Side-chain substitutions in a minibinder directed at an Acidobacteriota ATPase

The target was an ATPase from Acidobacteriota, possibly a single domain of it, with the sequence: MLVRGNAEVTVTLPSDREIAFTRIFGRRPDLLFKAWTQPEHLRHWWGCDGSRLTVCDVDLRVGGEWHIVMRMPDGSDHPFRGVYREIVPNERLVYSECYDVPQIGSPEWLTTVTLDDLHGSTRLTHTILHRSREARDGHLQAGMEAGSIQTLRRLDEHTAQMSEAAFH

The starting design was a minibinder of 87 residues: SKRKADLLPAVEYAKEQVRRALRSSDSSGGFGPREAAFQAIGVVTMAYAQIKDDDDDDDDDDDFDDFFEERLSEFQQEFLRLFFGRR

Predicted starting complex, target first:
Amino acid sequence: MLVRGNAEVTVTLPSDREIAFTRIFGRRPDLLFKAWTQPEHLRHWWGCDGSRLTVCDVDLRVGGEWHIVMRMPDGSDHPFRGVYREIVPNERLVYSECYDVPQIGSPEWLTTVTLDDLHGSTRLTHTILHRSREARDGHLQAGMEAGSIQTLRRLDEHTAQMSEAAFH
Amino acid sequence: SKRKADLLPAVEYAKEQVRRALRSSDSSGGFGPREAAFQAIGVVTMAYAQIKDDDDDDDDDDDFDDFFEERLSEFQQEFLRLFFGRR
């Protein structure tokens, strides 16, 4: 399936191991980059409705680690961690991502975020590269598509608030 | 084998996700036990893929693939009758 999603988010499968989410935001790239990389912002948008981050640590440098624990409304904790591999401020991030649950093998993937400047708005592309086709397909079946779309909506809402606060 | 032993906790983790959904009355958002069972299959598949890919020894891949399919079939039977085929 090459294209699906909703009115705001385009979901594509660029290869047999990849999933990509594309959304245009009415914000400049520097605001989105800030929201994606600073813990004080990540705590507001990262995850799904009803969840909260009990851990949010970011060492934003190549080789730096990040660590997030998401608590769901049912009280369960969902730990994620990874390492930054490439950082181009306001343009591009590449980092490893691991769902650090040993019971299911702590599955890993590589995440790429690009921010294309559209002169006052931004085309954000969030691409996940899995280690195999089975990993990609399993992740989709586990609900990551709906989760990612919801998270990008939360990012849009938060960055709207960031823009309004800066205006005041 | 180690691969098979490593997959069993993932199957049990997935079963617990479905059991949790069955105990919960907070399915008003359209997420319920049927959705949880579908997603749990994805979780087992991710675990299978990760375990298979982490080990350099691939001389028993067919045996591990069969083990995975058997565990998935057993998982589906346990929950499918409750959710999809009770007629």

The site comprised a target loop around V101 to P107, the neighbouring strand residues Y99 and E108, and a largely helical stretch from R131 to A146. The binder's first helix met the loop through P9, A10 and Y13, while its second helix, from F38 to D54, lay against both the loop and the helical stretch. All structures here were modelled, so every effect on binding is a prediction rather than a measurement. Each variant was made from, and compared with, the best design so far, termed the template. Mutated positions always belong to the binder.

The first variant combined Q to Y at position 39, M to S at position 46 and A to M at position 47, and was predicted to diminish binding greatly. It could not be placed reliably on the target. In the template, M46 lay against target P107, G138 and H139, a surface that the short, polar serine would probably leave uncovered. Methionine may also have crowded target I104, which A47 had touched.

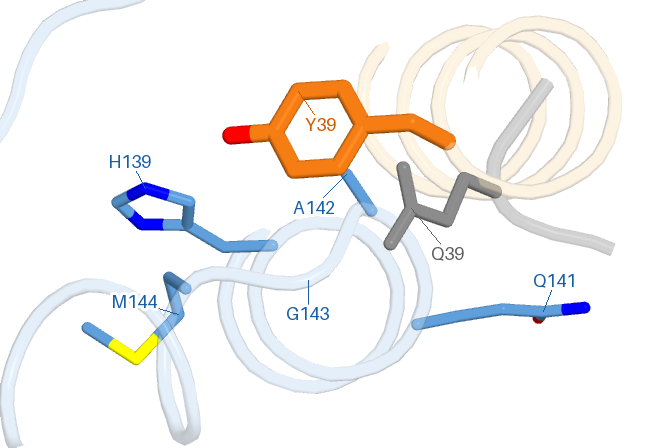
Q to Y at position 39, overlaid on the template's pose near target Q141, A142 and G143, with the old side chain gray, the new one orange and target residues blue. Each close-up shows one of several predicted models, with close polar atoms joined by dashes; only those that persist from model to model count as bonds in the text.

Mutating A to Y at position 47 and Q to V at position 50 was computed to be highly unfavorable, and no dependable binding mode emerged. Tyrosine needs far more room than alanine beside target I104. Valine cannot make the side-chain hydrogen bond that Q50 formed with the backbone of target E108, although the cost of that loss was not isolated.

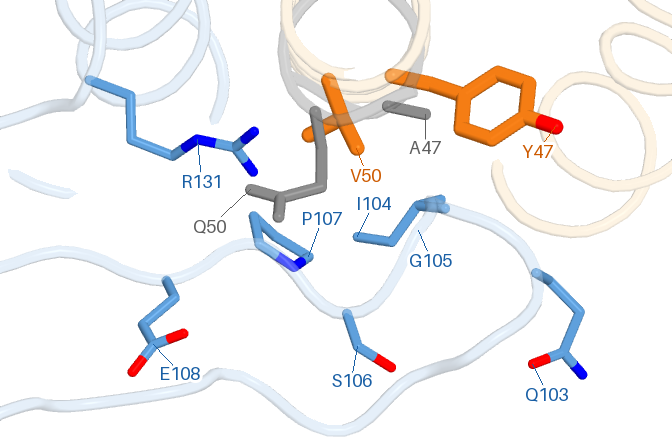
A to Y at position 47 and Q to V at position 50, with target I104, P107 and E108.

A variant with F to N at position 38, Q to V at position 50 and D to L at position 53 was expected to be a much weaker binder. Its placement was uncertain. The mutations removed an aromatic ring from beside target Q141, the amide that bonded to E108, and the charge that paired with R131, and their effects could not be separated.

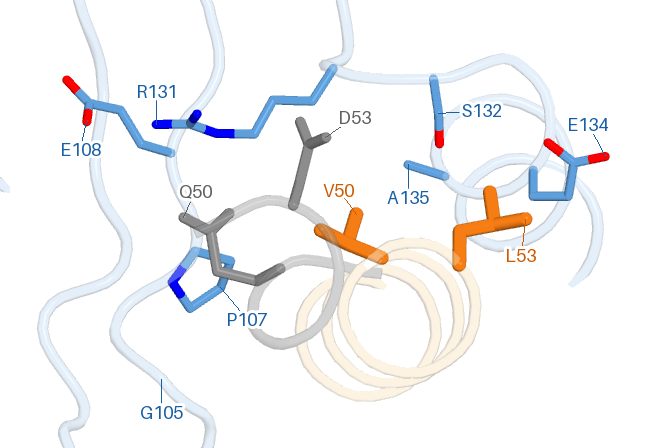
Q to V at position 50 and D to L at position 53, with target P107, E108 and R131.

Next, P to Q at position 9, F to S at position 38 and A to W at position 49 were predicted to destabilize the complex severely, leaving no credible pose. P9 had rested on target Q103 and F38 on Q141. A49 sat against E134 and A135 of the target helix, where a large indole ring may have held the two helices apart.

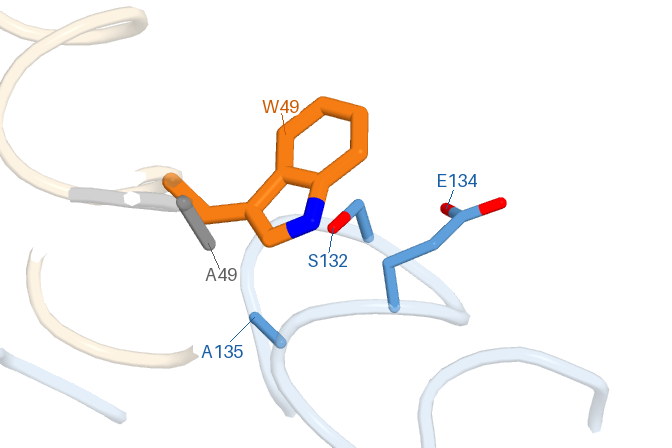
A to W at position 49, with target S132, E134 and A135.

The combination of A to G at position 10, Q to I at position 39 and V to L at position 43 was far inferior by the score. The modelling did not settle on an interface. A10 had touched target I104 and formed a backbone-to-backbone hydrogen bond with Q103, and glycine, which lacks the methyl group and loosens helices, may have undermined both. Q39 had lain on target A142 and G143, and V43 on I104.

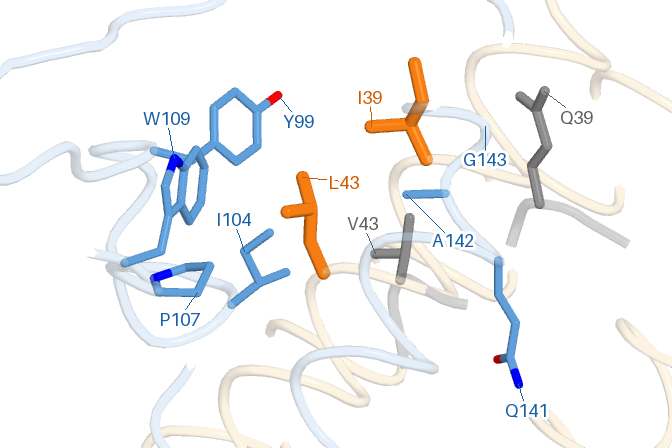
Q to I at position 39 and V to L at position 43, with target I104, A142 and G143.

Introducing D to N at position 6, Y to F at position 13 and Y to F at position 48 was predicted to diminish binding sharply. No trustworthy complex was obtained. D6 and Y48 had only grazed the target, whereas Y13 covered target V101, Q103 and I104 and hydrogen-bonded to Y99. The missing hydroxyl at 13 was one candidate, but the contacts did not establish a cause.

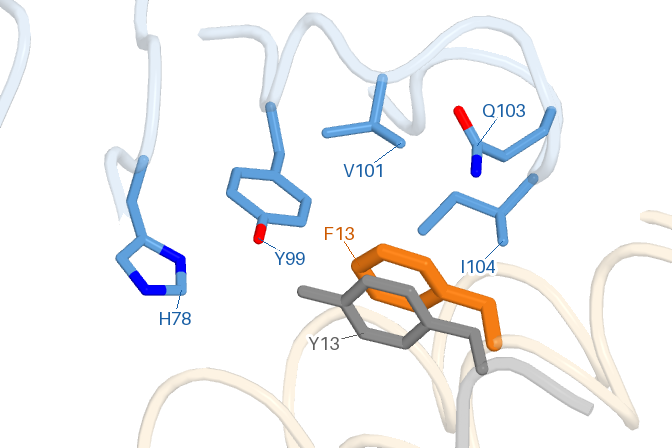
Y to F at position 13, with target Y99, V101, Q103 and I104.

With Y to L at position 13, A to E at position 49 and Q to A at position 50, the design was expected to be a far weaker binder, and its orientation was unresolved. Leucine and alanine offered the target loop less surface than Y13 and Q50 had. The new glutamate might also have been repelled by target E134.

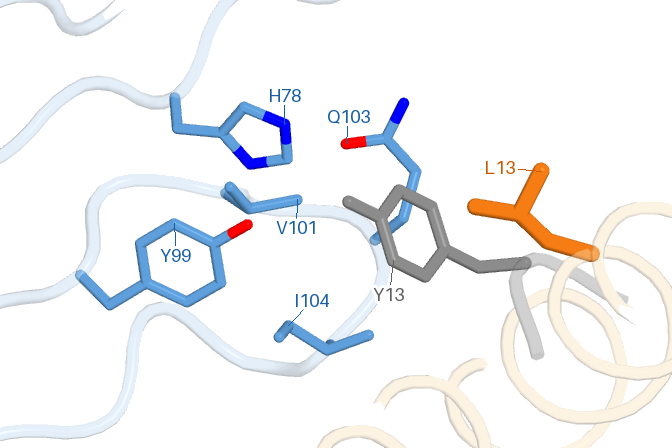
Y to L at position 13, superimposed on the template's pose beside target Y99, V101 and I104.

Mutation of R to A at position 20, Q to N at position 39 and V to A at position 43 was computed to be strongly unfavorable, with no convincing fit to the site. All three shortened a side chain, plausibly thinning the contact with target A142, G143 and I104 and removing the light touch of R20 on target D74 and S76.

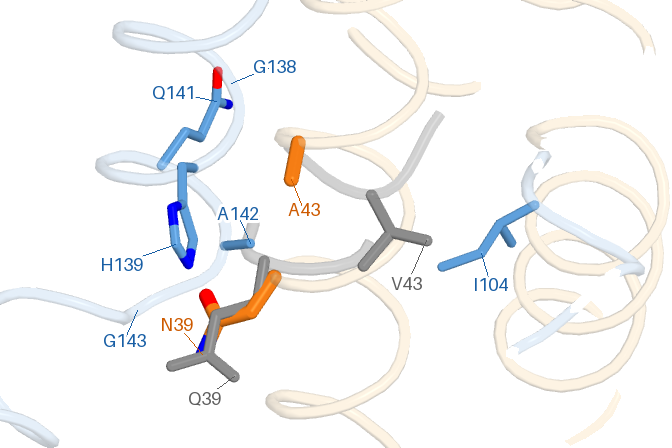
Q to N at position 39 and V to A at position 43, laid over the template's pose near target I104, A142 and G143.

The pairing of P to L at position 9 with Q to R at position 39 was predicted to stabilize the complex, and it became the template. R39 lay on target A142 and G143 as glutamine had, while L9 only brushed Q103. The hydrogen bond from Y13 to target Y99 disappeared, so it was apparently dispensable. These contacts did not explain the gain, though replacing proline may have steadied the first helix, and the long aliphatic stem of arginine may suit a flat alanine and glycine surface.

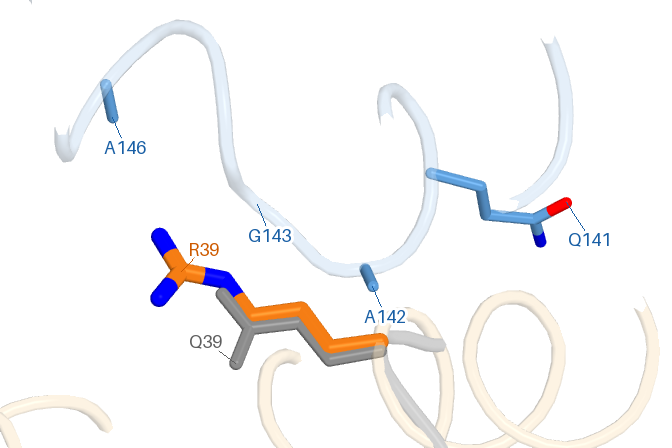
Q to R at position 39, with target Q141, A142, G143 and A146.

On this template, L to N at position 9, V to N at position 43 and M to F at position 46 were predicted to destabilize the complex greatly. The binder could not be positioned with confidence. Asparagine put a polar group beside hydrophobic target I104, and a rigid ring may have fitted poorly where the flexible M46 lay among target P107, W109, G138 and H139.

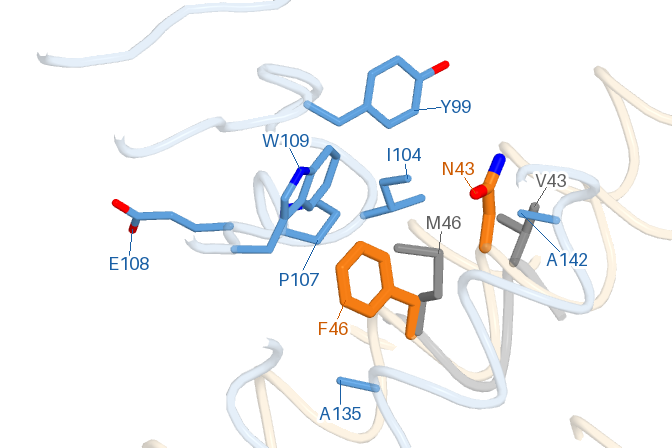
V to N at position 43 and M to F at position 46, with target I104, P107 and W109.

The variant carrying F to T at position 38, V to L at position 43 and Q to R at position 76 was superior by the score, and all three mutations were retained. T38 still lay against target Q141 but lost the backbone hydrogen bond. L43 lightly touched target Y99, I104 and A142, where valine had rested on I104 alone, and position 76 made no persistent contact before or after. The source of the gain was unclear, but leucine at 43 was evidently tolerable, so its earlier poor showing probably owed more to the accompanying mutations.

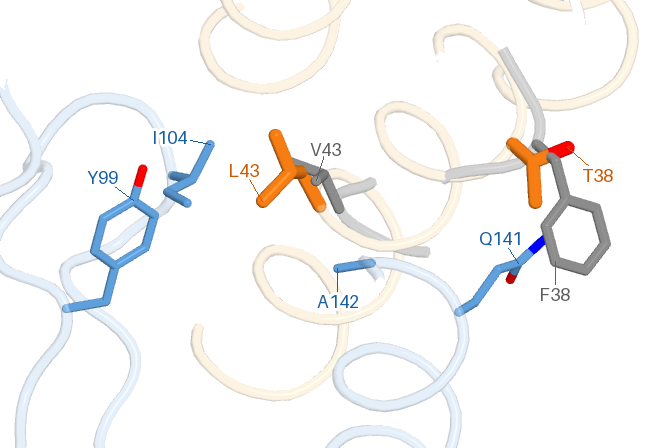
F to T at position 38 and V to L at position 43, with target Y99, I104, Q141 and A142.

Changing L to S at position 9, D to Y at position 53 and L to A at position 80 was predicted to boost binding, and this variant became the template. S9, like leucine, merely skimmed target Q103, and position 80 had no stable contact. Y53 lay against target R131, while the salt bridges from both D53 and D54 to that residue were lost. An aromatic ring can pair well with arginine and may have compensated, although its contribution was not isolated.

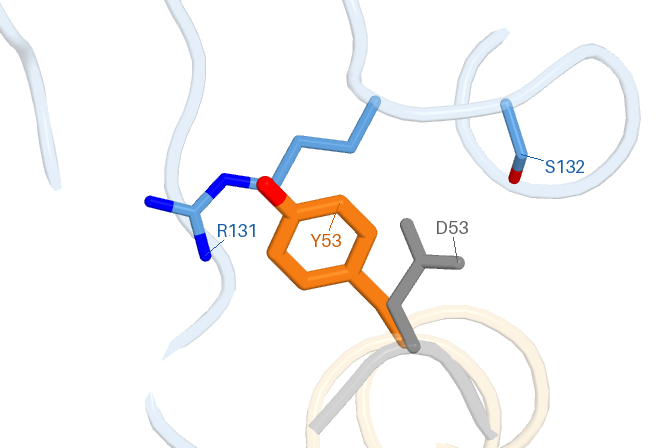
D to Y at position 53, with target R131 and S132.

Together, A to L at position 10, R to Q at position 39 and Q to S at position 50 were computed to be very unfavorable. L10 still touched target I104, but the backbone hydrogen bond to Q103 was gone, suggesting that the larger residue displaced the loop. Q39 kept target A142 but lost G143. S50 bonded to the backbone of target G105 instead of E108, and neither this nor the restored salt bridge between D54 and target R131 offset the predicted loss.

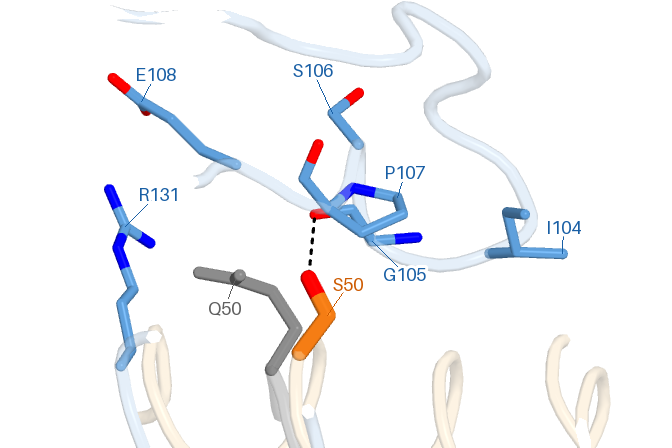
Q to S at position 50, with target G105, P107 and E108.

A variant with G to E at position 42 and M to K at position 46 was expected to be a much weaker binder, and it yielded no reliable pose. G42 had sat near target G138, Q141 and A142, possibly with little room for a side chain. Both mutations also brought charges into the middle of the interface, where shedding water would be costly.

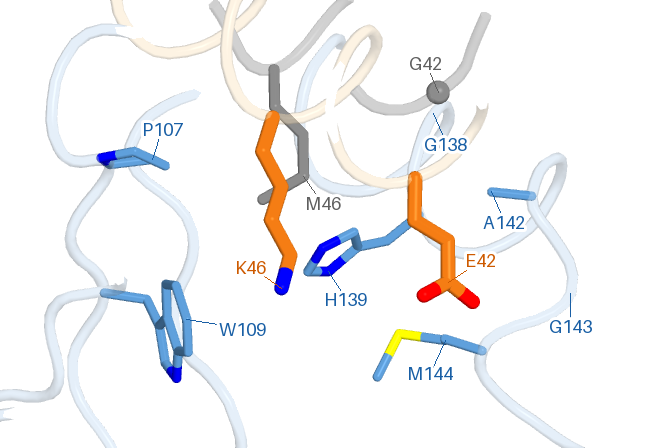
G to E at position 42 and M to K at position 46, with target P107, G138, H139 and A142.

The mutations Y to W at position 13, A to F at position 49 and Y to I at position 53 proved far inferior by the score. W13 added target Y99 to its contacts, I53 remained on R131, and F49 kept E134 but lost A135. Elsewhere, F31, M46 and D54 gained interactions, but R39 lost target G143 and I41 lost Q141. This pattern suggested that added bulk had shifted the second helix along the site.

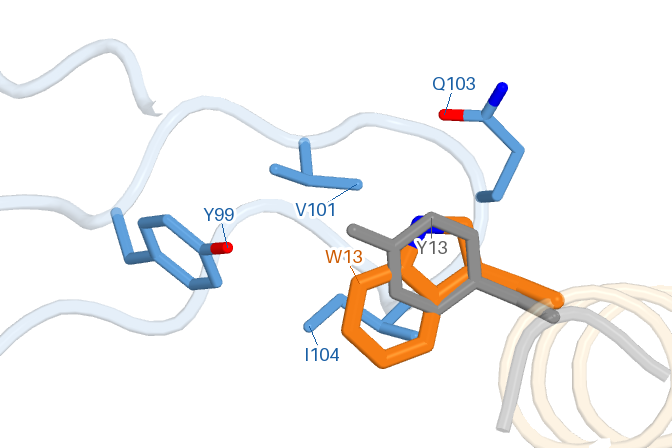
Y to W at position 13, with target Y99, V101, Q103 and I104.

Combining A to V at position 10 with A to F at position 47 was predicted to diminish binding greatly. Both new residues touched target I104, and F47 also reached G105. However, the hydrogen bonds from position 10 to target Q103 and from Q50 to E108 were lost, as was the contact of Y13 with V101. Despite extra packing by T38, L43 and M46, the larger residues appeared to prevent close seating of the loop.

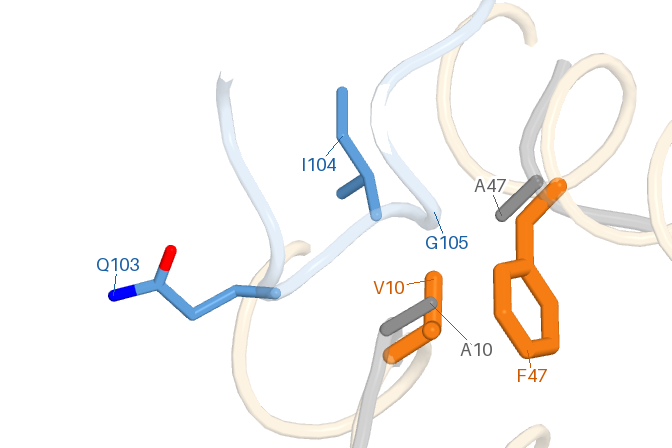
A to V at position 10 and A to F at position 47, with target Q103, I104 and G105.

Replacing D with Y at position 6, A with E at position 10 and Y with N at position 13 was predicted to destabilize the complex severely, and the binding mode was undetermined. D6 had scarcely reached target Q103. The other mutations set a charge beside target I104 and took the aromatic cover from V101 and I104, both probably poor matches for these nonpolar residues.

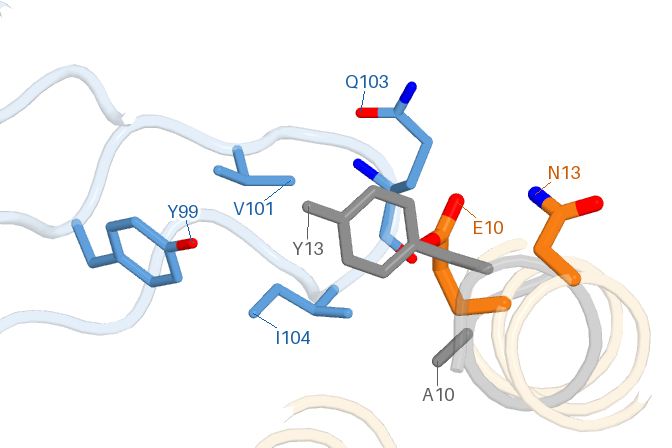
A to E at position 10 and Y to N at position 13, placed on the template's pose beside target V101, Q103 and I104.

With T to S at position 38, Q to V at position 50 and D to N at position 54, predicted binding was essentially unchanged, and the template was kept. S38 formed hydrogen bonds with target Q141, which T38 only brushed in the template, and position 54 stayed in marginal contact with R131. V50 lost the bond to target E108 but lay against G105 and P107. That bond was therefore either inessential or compensated at position 38, and valine at 50 was unlikely to explain the earlier losses by itself.

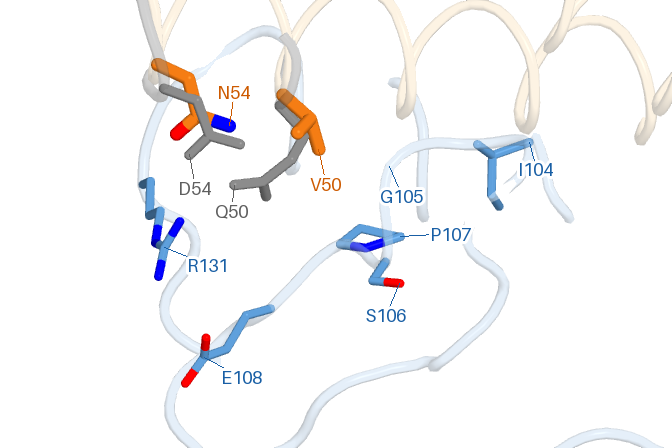
Q to V at position 50 and D to N at position 54, with target G105, P107, E108 and R131.

The best design overall carried S9, T38, R39, L43, Y53, R76 and A80, and was expected to be a much stronger binder than the starting design. In its confidently modelled interface, R20 also formed a salt bridge and a hydrogen bond with target D74, and Y48 lay against target E134. Its sequence was: SKRKADLLSAVEYAKEQVRRALRSSDSSGGFGPREAATRAIGLVTMAYAQIKYDDDDDDDDDDFDDFFEERLSEFRQEFARLFFGRR

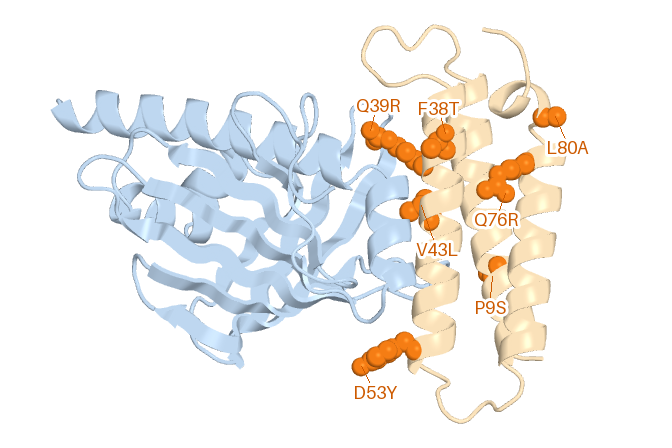
The whole final complex, with the target pale blue, the binder pale orange and side chains that differ from the start as orange spheres.

Since every variant carried several mutations, the preferences at single positions remain inferences. The predictions favored a binder that seated the target's Q103 to P107 loop closely, with alanine at 10 and 47 against I104, a backbone hydrogen bond from position 10 to Q103, and tyrosine at 13 over V101 and I104. Along the target helix they favored methionine at 46 between P107 and H139, with glycine at 42 and alanine at 49, while I41 and T45 remained in contact and were never varied. The best combination also had leucine at 43, arginine at 39 over target A142 and G143, and tyrosine at 53 against R131. Positions 9, 38 and 50 allowed some variation, and the salt bridges to R131 appeared dispensable. The changes to avoid, by these predictions, were added bulk at 10, 47 and 49, replacement of Y13 or M46, and new charged or polar groups beside target I104 or in the centre of the interface.